# Minibinder replacements against an FMN-binding domain-containing protein

The target was an FMN-binding domain-containing protein.

Target sequence: MALLFFSFSVNKISPRLQEKLNSAVQTTFEVEEFSLDLVSISSSLNGKTAIELGGENFFKVVQNEKLIGYAYLGEAPSMKDVFDYVVLFNTDLSIKKSKVLIYRENHGRQIGSQRWLKQFIGMGVDRVIRYGEDVDAIAGATISAKSMTKAVNDVLKSVGILKSEGIL

Starting binder: QEPELEELSAFSAQMRAKYLRVSAAMSSGNSSAEEEFEAFTAFYERNRRRRAELLRELREEAQ

All structures and binding effects here are computed estimates that would need confirming by experiment.

## Trial 1: Thr41Asn, Arg49Ile and Arg56Gln

In the Thr41Asn, Arg49Ile and Arg56Gln variant, the predicted interaction with the target was greatly weakened. On the binder's second helix, Thr41 had rested against target Lys150, while Arg56 only grazed target Gly54. Arg49 had lain against target Glu52 and hydrogen-bonded to the backbone of target Asn46 and Thr49, which an isoleucine side chain cannot do. The variant had no reliable pose, and no single replacement could be blamed. The starting binder remained the working design.

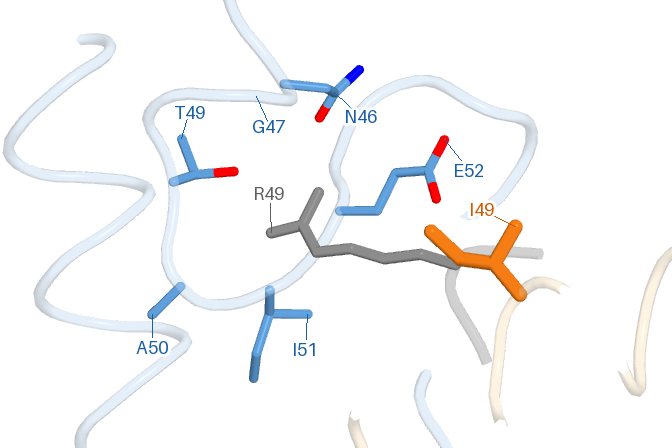
Arg49Ile near target Asn46, Thr49 and Glu52, with the old side chain gray, the new one orange and target residues blue. Here and below, any dashes link polar atoms that lie close in one sampled model; the text follows the consensus of the predictions, so the two can differ.

## Trial 2: Tyr19Leu, Glu34Arg and Leu55Phe

With Tyr19Leu, Glu34Arg and Leu55Phe, the binder was predicted to bind far less strongly. Tyr19, on the first helix, had hydrogen-bonded to the backbone of target Ser78 and packed against target Ser78, Met79, Lys80 and Ile143. On the second helix, Glu34 had formed a salt bridge with target Lys146, and Leu55 had no lasting contact. Losing the ring and reversing the charge may both have hurt. No dependable pose emerged, and the set was dropped.

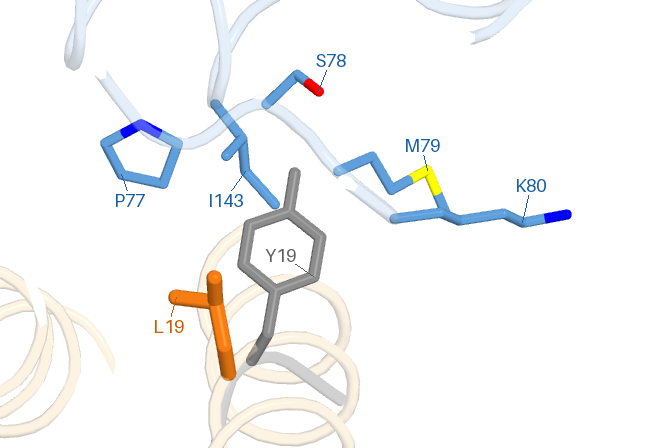
Tyr19Leu laid onto the earlier pose, near target Ser78, Met79, Lys80 and Ile143.

## Trial 3: Arg49Lys

The computed annotation for Arg49Lys was strongly affinity-reducing. Lysine kept the positive charge, yet the complex could not be placed with confidence. Arginine's branched tip can donate several hydrogen bonds at once, which probably suited the backbone of target Asn46 and Thr49 better than a single amino group. Arg49 stayed.

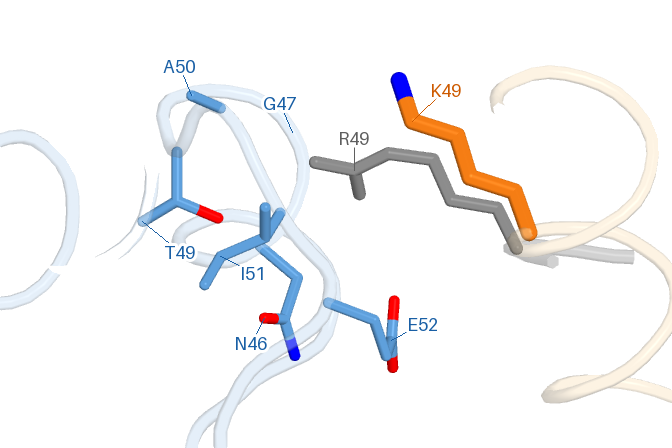
Arg49Lys near target Asn46, Thr49 and Glu52.

## Trial 4: Phe40Leu

In this binder, Phe40Leu sharply reduced predicted binding. Phe40, on the second helix, had packed against target Pro77, and the leucine variant had no trustworthy pose. Aromatic faces stack well on proline rings, so a smaller aliphatic side chain may have been a poor substitute. Phe40 was retained.

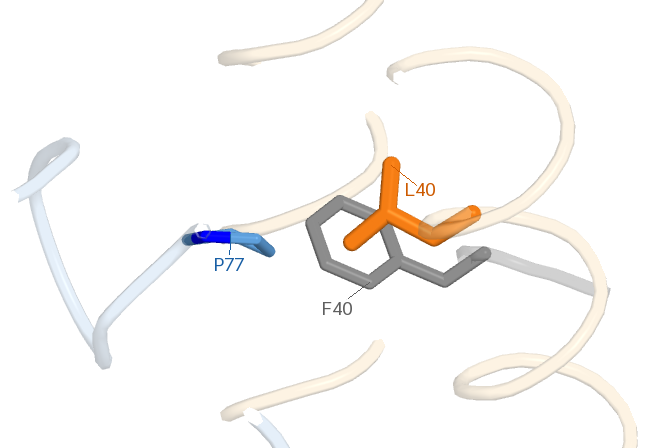
Phe40Leu beside target Pro77.

## Trial 5: Asn30Ser

The Asn30Ser variant gained a great deal of predicted affinity. Neither residue at this position, in the loop between the binder's helices, made steady contact with the target, but the pose shifted. Binder Ser12 now touched target Lys80 and hydrogen-bonded to its backbone, and binder Met15 packed against target Pro77. Binder Glu45 lost its contacts with target Ile51 and Glu52, and binder Arg48 its hydrogen bond to target Tyr72. The effect was presumably indirect, perhaps through the loop's shape. This variant became the working design.

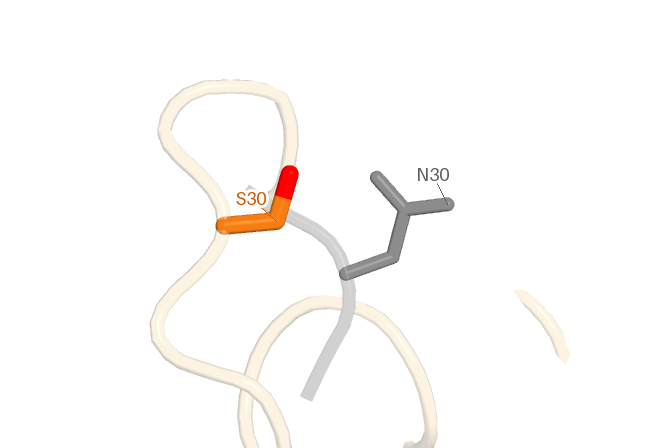
Asn30Ser, with no target residue close enough to be drawn.

## Trial 6: Tyr44Ala

In the Tyr44Ala variant, the modelled interaction was much weaker. Tyr44, on the second helix, had hydrogen-bonded to both the side chain and backbone of target Glu75 and packed against target Glu75, Ala76, Pro77 and Val82. Alanine reached only Pro77. The pose shifted, restoring some earlier contacts of binder Glu45 and Arg48 but pulling binder Ser12 off target Lys80. Tyrosine appeared to anchor the binder on this strand surface, and it was kept.

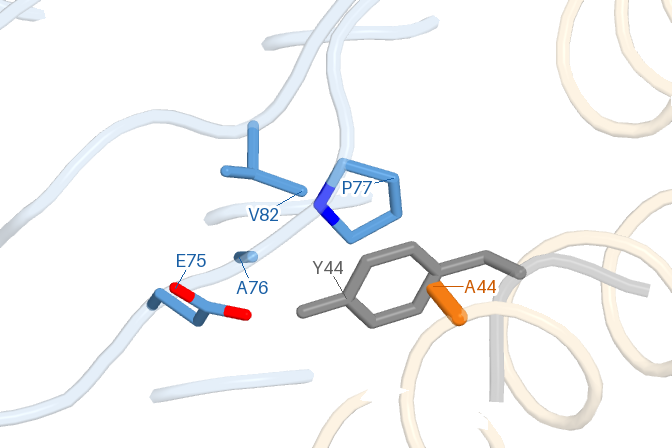
Tyr44Ala near target Glu75, Ala76, Pro77 and Val82.

## Trial 7: Ser27Glu

Edited by Ser27Glu, the binder was expected to bind less strongly. Neither side chain at this first-helix position touched the target consistently, and binder Arg51 even gained a salt bridge with target Glu75. The contacts did not explain the decline, and Ser27 stayed.

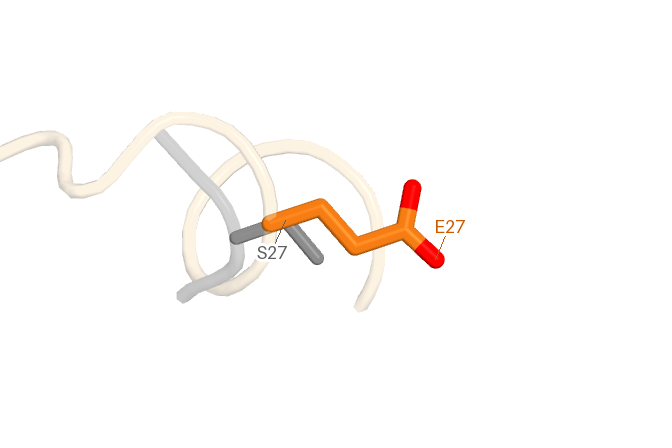
Ser27Glu, with no target residue within drawing range.

## Trial 8: Ser12Gln

The prediction for Ser12Gln was markedly affinity-reducing. Ser12, on the first helix, had hydrogen-bonded to the backbone of target Lys80, whereas glutamine found no stable partner. The pose shifted, and binder Met15, Arg16 and Tyr19 lost contacts with target Lys80, Met79 and His107, respectively, although binder Glu45 and Arg48 regained some of theirs. A short hydroxyl side chain probably fitted this close approach to the target loop better. The replacement was discarded.

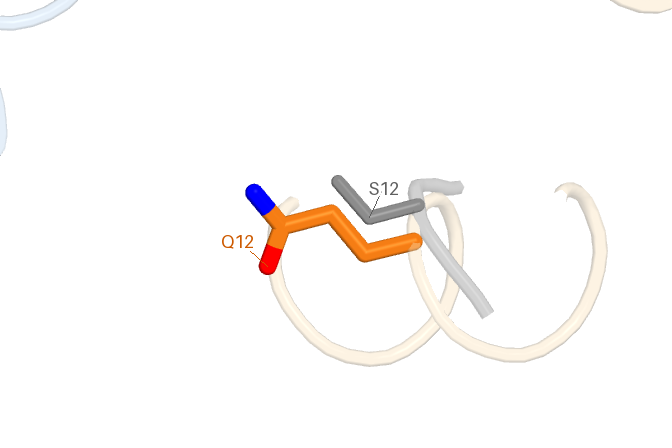
Ser12Gln with the old binder laid onto the new pose, and no target residue near enough to be drawn.

## Trial 9: Tyr19Trp, Phe40Trp and Arg51Tyr

Together, Tyr19Trp, Phe40Trp and Arg51Tyr greatly reduced computed binding. In the working design, Tyr19 lay against target Ser78, Met79, His107 and Ile143, with a hydrogen bond to His107, and Phe40 against target Pro77 and Ile143. Arg51, on the second helix, touched target Val82 and formed a salt bridge with target Asp81. The larger rings may have crowded the interface, and tyrosine could not supply the charge, but these effects were not separated. No reliable pose was found, and none was kept.

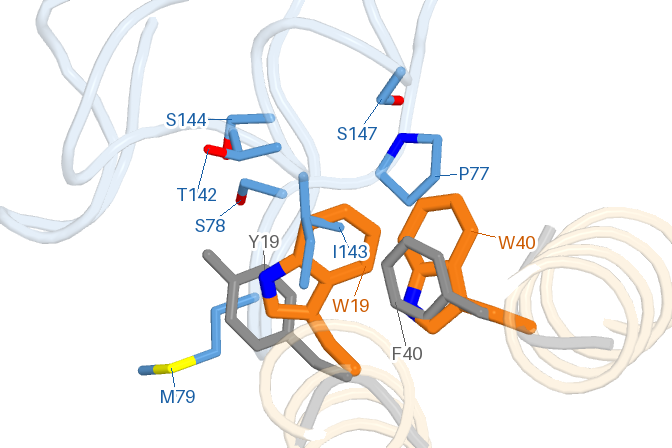
Tyr19Trp and Phe40Trp laid onto the earlier pose, near target Pro77, Met79 and Ile143.

## Trial 10: Pro3Glu, Met15Leu and Met26Glu

The Pro3Glu, Met15Leu and Met26Glu variant lost much of its predicted affinity. All three positions lay on the first helix. Pro3 had no steady contact, Met15 had packed against target Pro77, Lys80 and Asp81, and Met26 against target Thr142, Ile143 and Lys146. A charge beside hydrophobic Ile143 was one plausible cause, though it was not tested alone. The variant's placement was uncertain, and the working design stood.

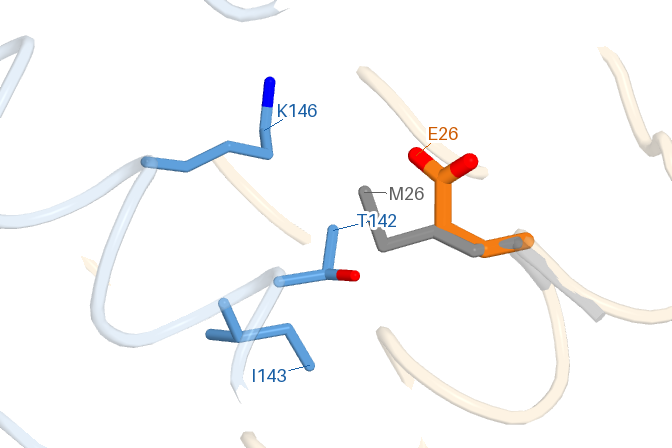
Met26Glu laid onto the earlier pose, near target Thr142, Ile143 and Lys146.

## Trial 11: Ser12Ala, Phe37Ala and Phe40Leu

In the Ser12Ala, Phe37Ala and Phe40Leu variant, the computed interaction was severely weakened. The set removed the hydroxyl facing target Lys80, the ring covering target Pro77 and Ile143, and the second-helix Phe37 ring that lay along target Ile143, Lys146, Ser147 and Lys150. No credible pose remained. Phe40Leu had already been damaging alone in an earlier design, so the cost of the alanines was unclear. All three were dropped.

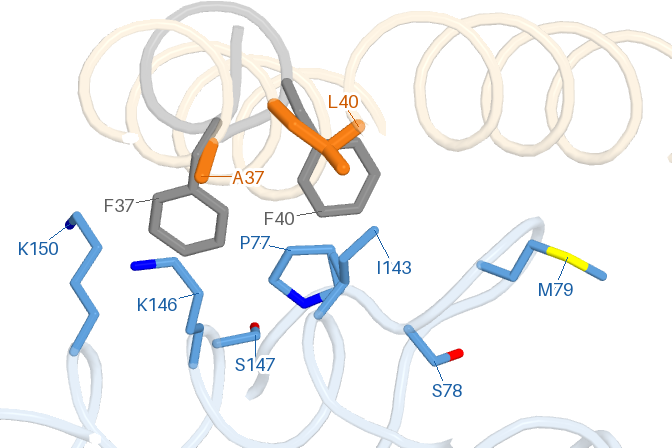
Phe37Ala and Phe40Leu laid onto the earlier pose, near target Pro77, Ile143, Lys146 and Ser147.

## Trial 12: Arg16Phe, Tyr19Phe and Ala25Leu

With Arg16Phe, Tyr19Phe and Ala25Leu, all on the first helix, the binder was predicted to bind more strongly. Arg16 had touched target Met79, and Phe16 packed against both Met79 and Lys80. Phe19 gave up the hydrogen bond to target His107 and the contact with target Ser78, but still lay against target Met79, His107 and Ile143. Position 25 made no steady contact before or after. More nonpolar cover around Met79 may have helped, although the gain could be credited only to the set. All three entered the working design.

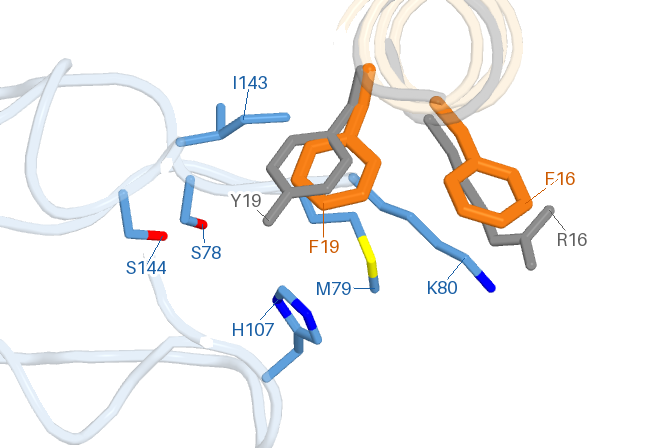
Tyr19Phe and Arg16Phe near target Met79, Lys80, His107 and Ile143.

## Trial 13: Arg48Ser

The computed annotation for Arg48Ser was strongly affinity-reducing. Arg48, on the second helix, had formed a salt bridge with target Glu52, and the serine variant could not be positioned reliably. Serine likely lacked both the reach and the charge for this acidic loop residue. Arg48 stayed.

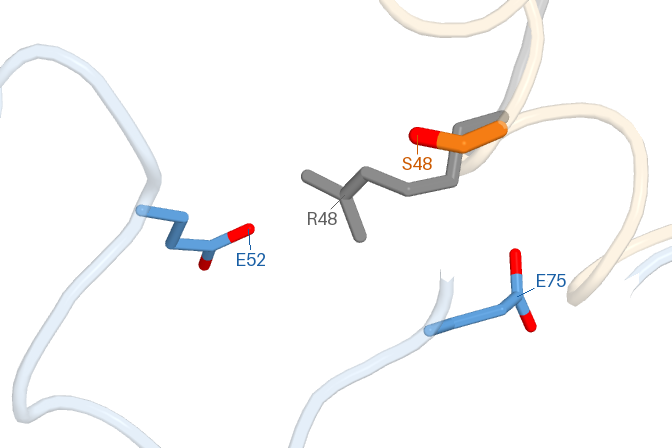
Arg48Ser laid onto the earlier pose, near target Glu52 and Glu75.

## Trial 14: Glu45Arg

In this binder, Glu45Arg did not appreciably alter predicted binding. Glu45, on the second helix, had no steady contact in the working design. Arginine formed a salt bridge with target Asp154 but sat near the like charge of target Lys150, which also gained a salt bridge with binder Glu38. Attraction and repulsion may have cancelled, and the replacement was not adopted.

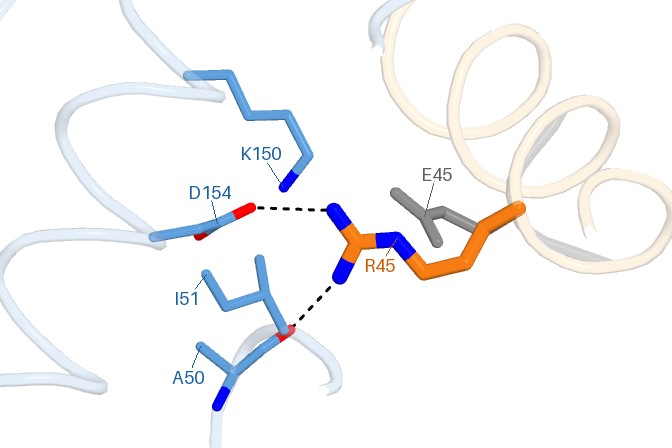
Glu45Arg near target Lys150 and Asp154.

## Trial 15: Phe19His

The Phe19His variant suffered a large loss of predicted affinity. Phe19 had sat among target Met79, His107 and Ile143, and histidine yielded no dependable pose. Since both tyrosine and phenylalanine had been accommodated, the smaller, more polar ring probably matched this largely hydrophobic site poorly. Phe19 was retained.

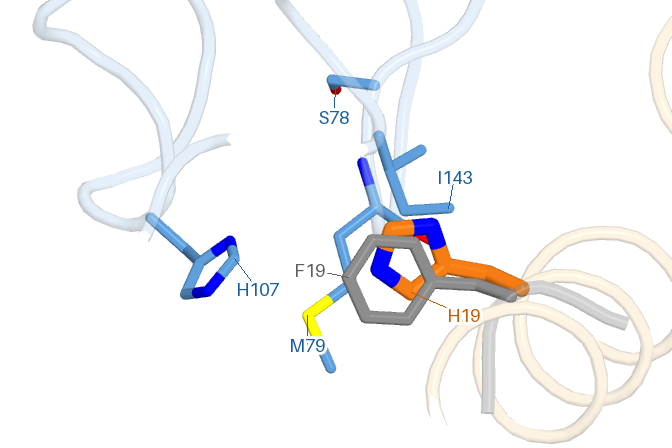
Phe19His near target Met79, His107 and Ile143.

## Trial 16: Phe37Arg

In the Phe37Arg variant, the predicted interaction was greatly weakened. Phe37 had packed against Ile143, Lys146 and Ser147 on a target helix. Arginine made no lasting contact, and the binder took a different pose. Lost ring packing and a positive charge beside target lysines were both plausible reasons. Phe37 stayed.

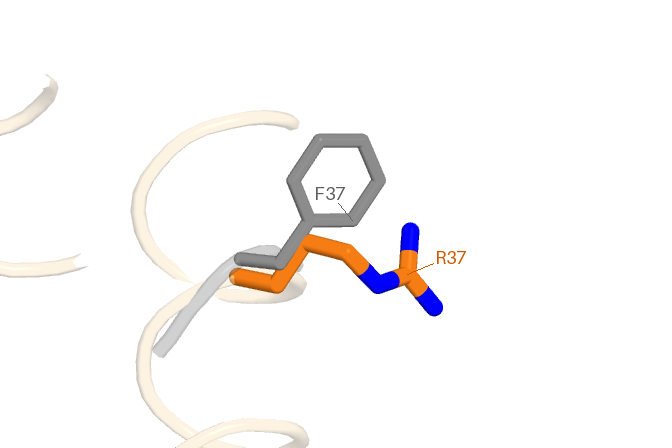
Phe37Arg with the old binder laid onto the new pose, and no target residue close enough to be drawn.

## Trial 17: Phe16Asn, Phe37Met and Arg51Gln

Edited by Phe16Asn, Phe37Met and Arg51Gln, the binder was expected to bind far less strongly. The set removed one ring from target Met79 and Lys80, another from the target helix around Ile143, and the charge paired with target Asp81. Any of these could have contributed. The pose was unresolved, and the working design was unchanged.

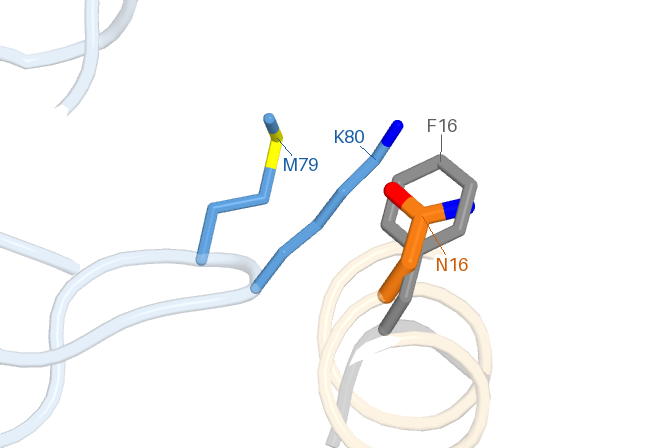
Phe16Asn laid onto the earlier pose, near target Met79 and Lys80.

## Final design and the target's preferences

The best design came from trial 12 and carried Arg16Phe, Tyr19Phe, Ala25Leu and Asn30Ser. It had a confidently modelled interface and was predicted to bind far better than the starting binder.

Final binder: QEPELEELSAFSAQMFAKFLRVSALMSSGSSSAEEEFEAFTAFYERNRRRRAELLRELREEAQ

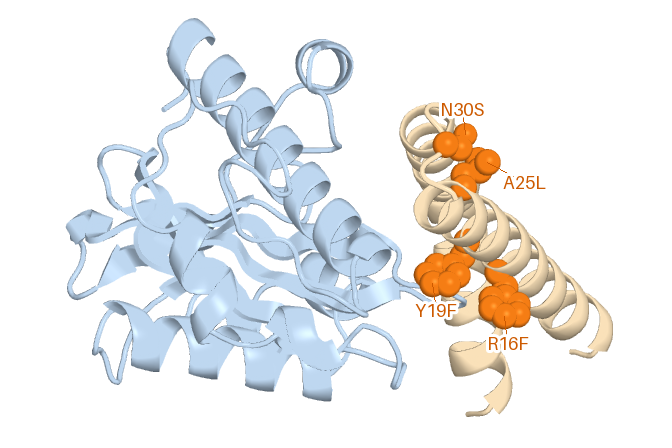
The whole final complex, with the target pale blue, the binder pale orange and side chains that differ from the start as orange spheres.

The predictions favored an aromatic core on the binder: Phe19 among target Met79, His107 and Ile143, Phe37 along the target helix, Phe40 over target Pro77, and Tyr44 packing and hydrogen-bonding at target Glu75. Binder Met15, Phe16, Val22 and Met26 extended this nonpolar surface, though none was tested alone.

Around the core, they favored a small hydroxyl at binder position 12 for the backbone of target Lys80, and arginines at 48 and 49 facing target Glu52, with position 49 tested only in the starting pose. Binder Arg51 and Glu34 paired with target Asp81 and Lys146, but were changed only in groups. Serine was preferred to asparagine at loop position 30, despite making no steady contact.

The predictions argued against making the core rings smaller, more polar or charged, against glutamine at 12 and against glutamate at 27. An added salt bridge beside a like charge, as at position 45, brought no predicted benefit.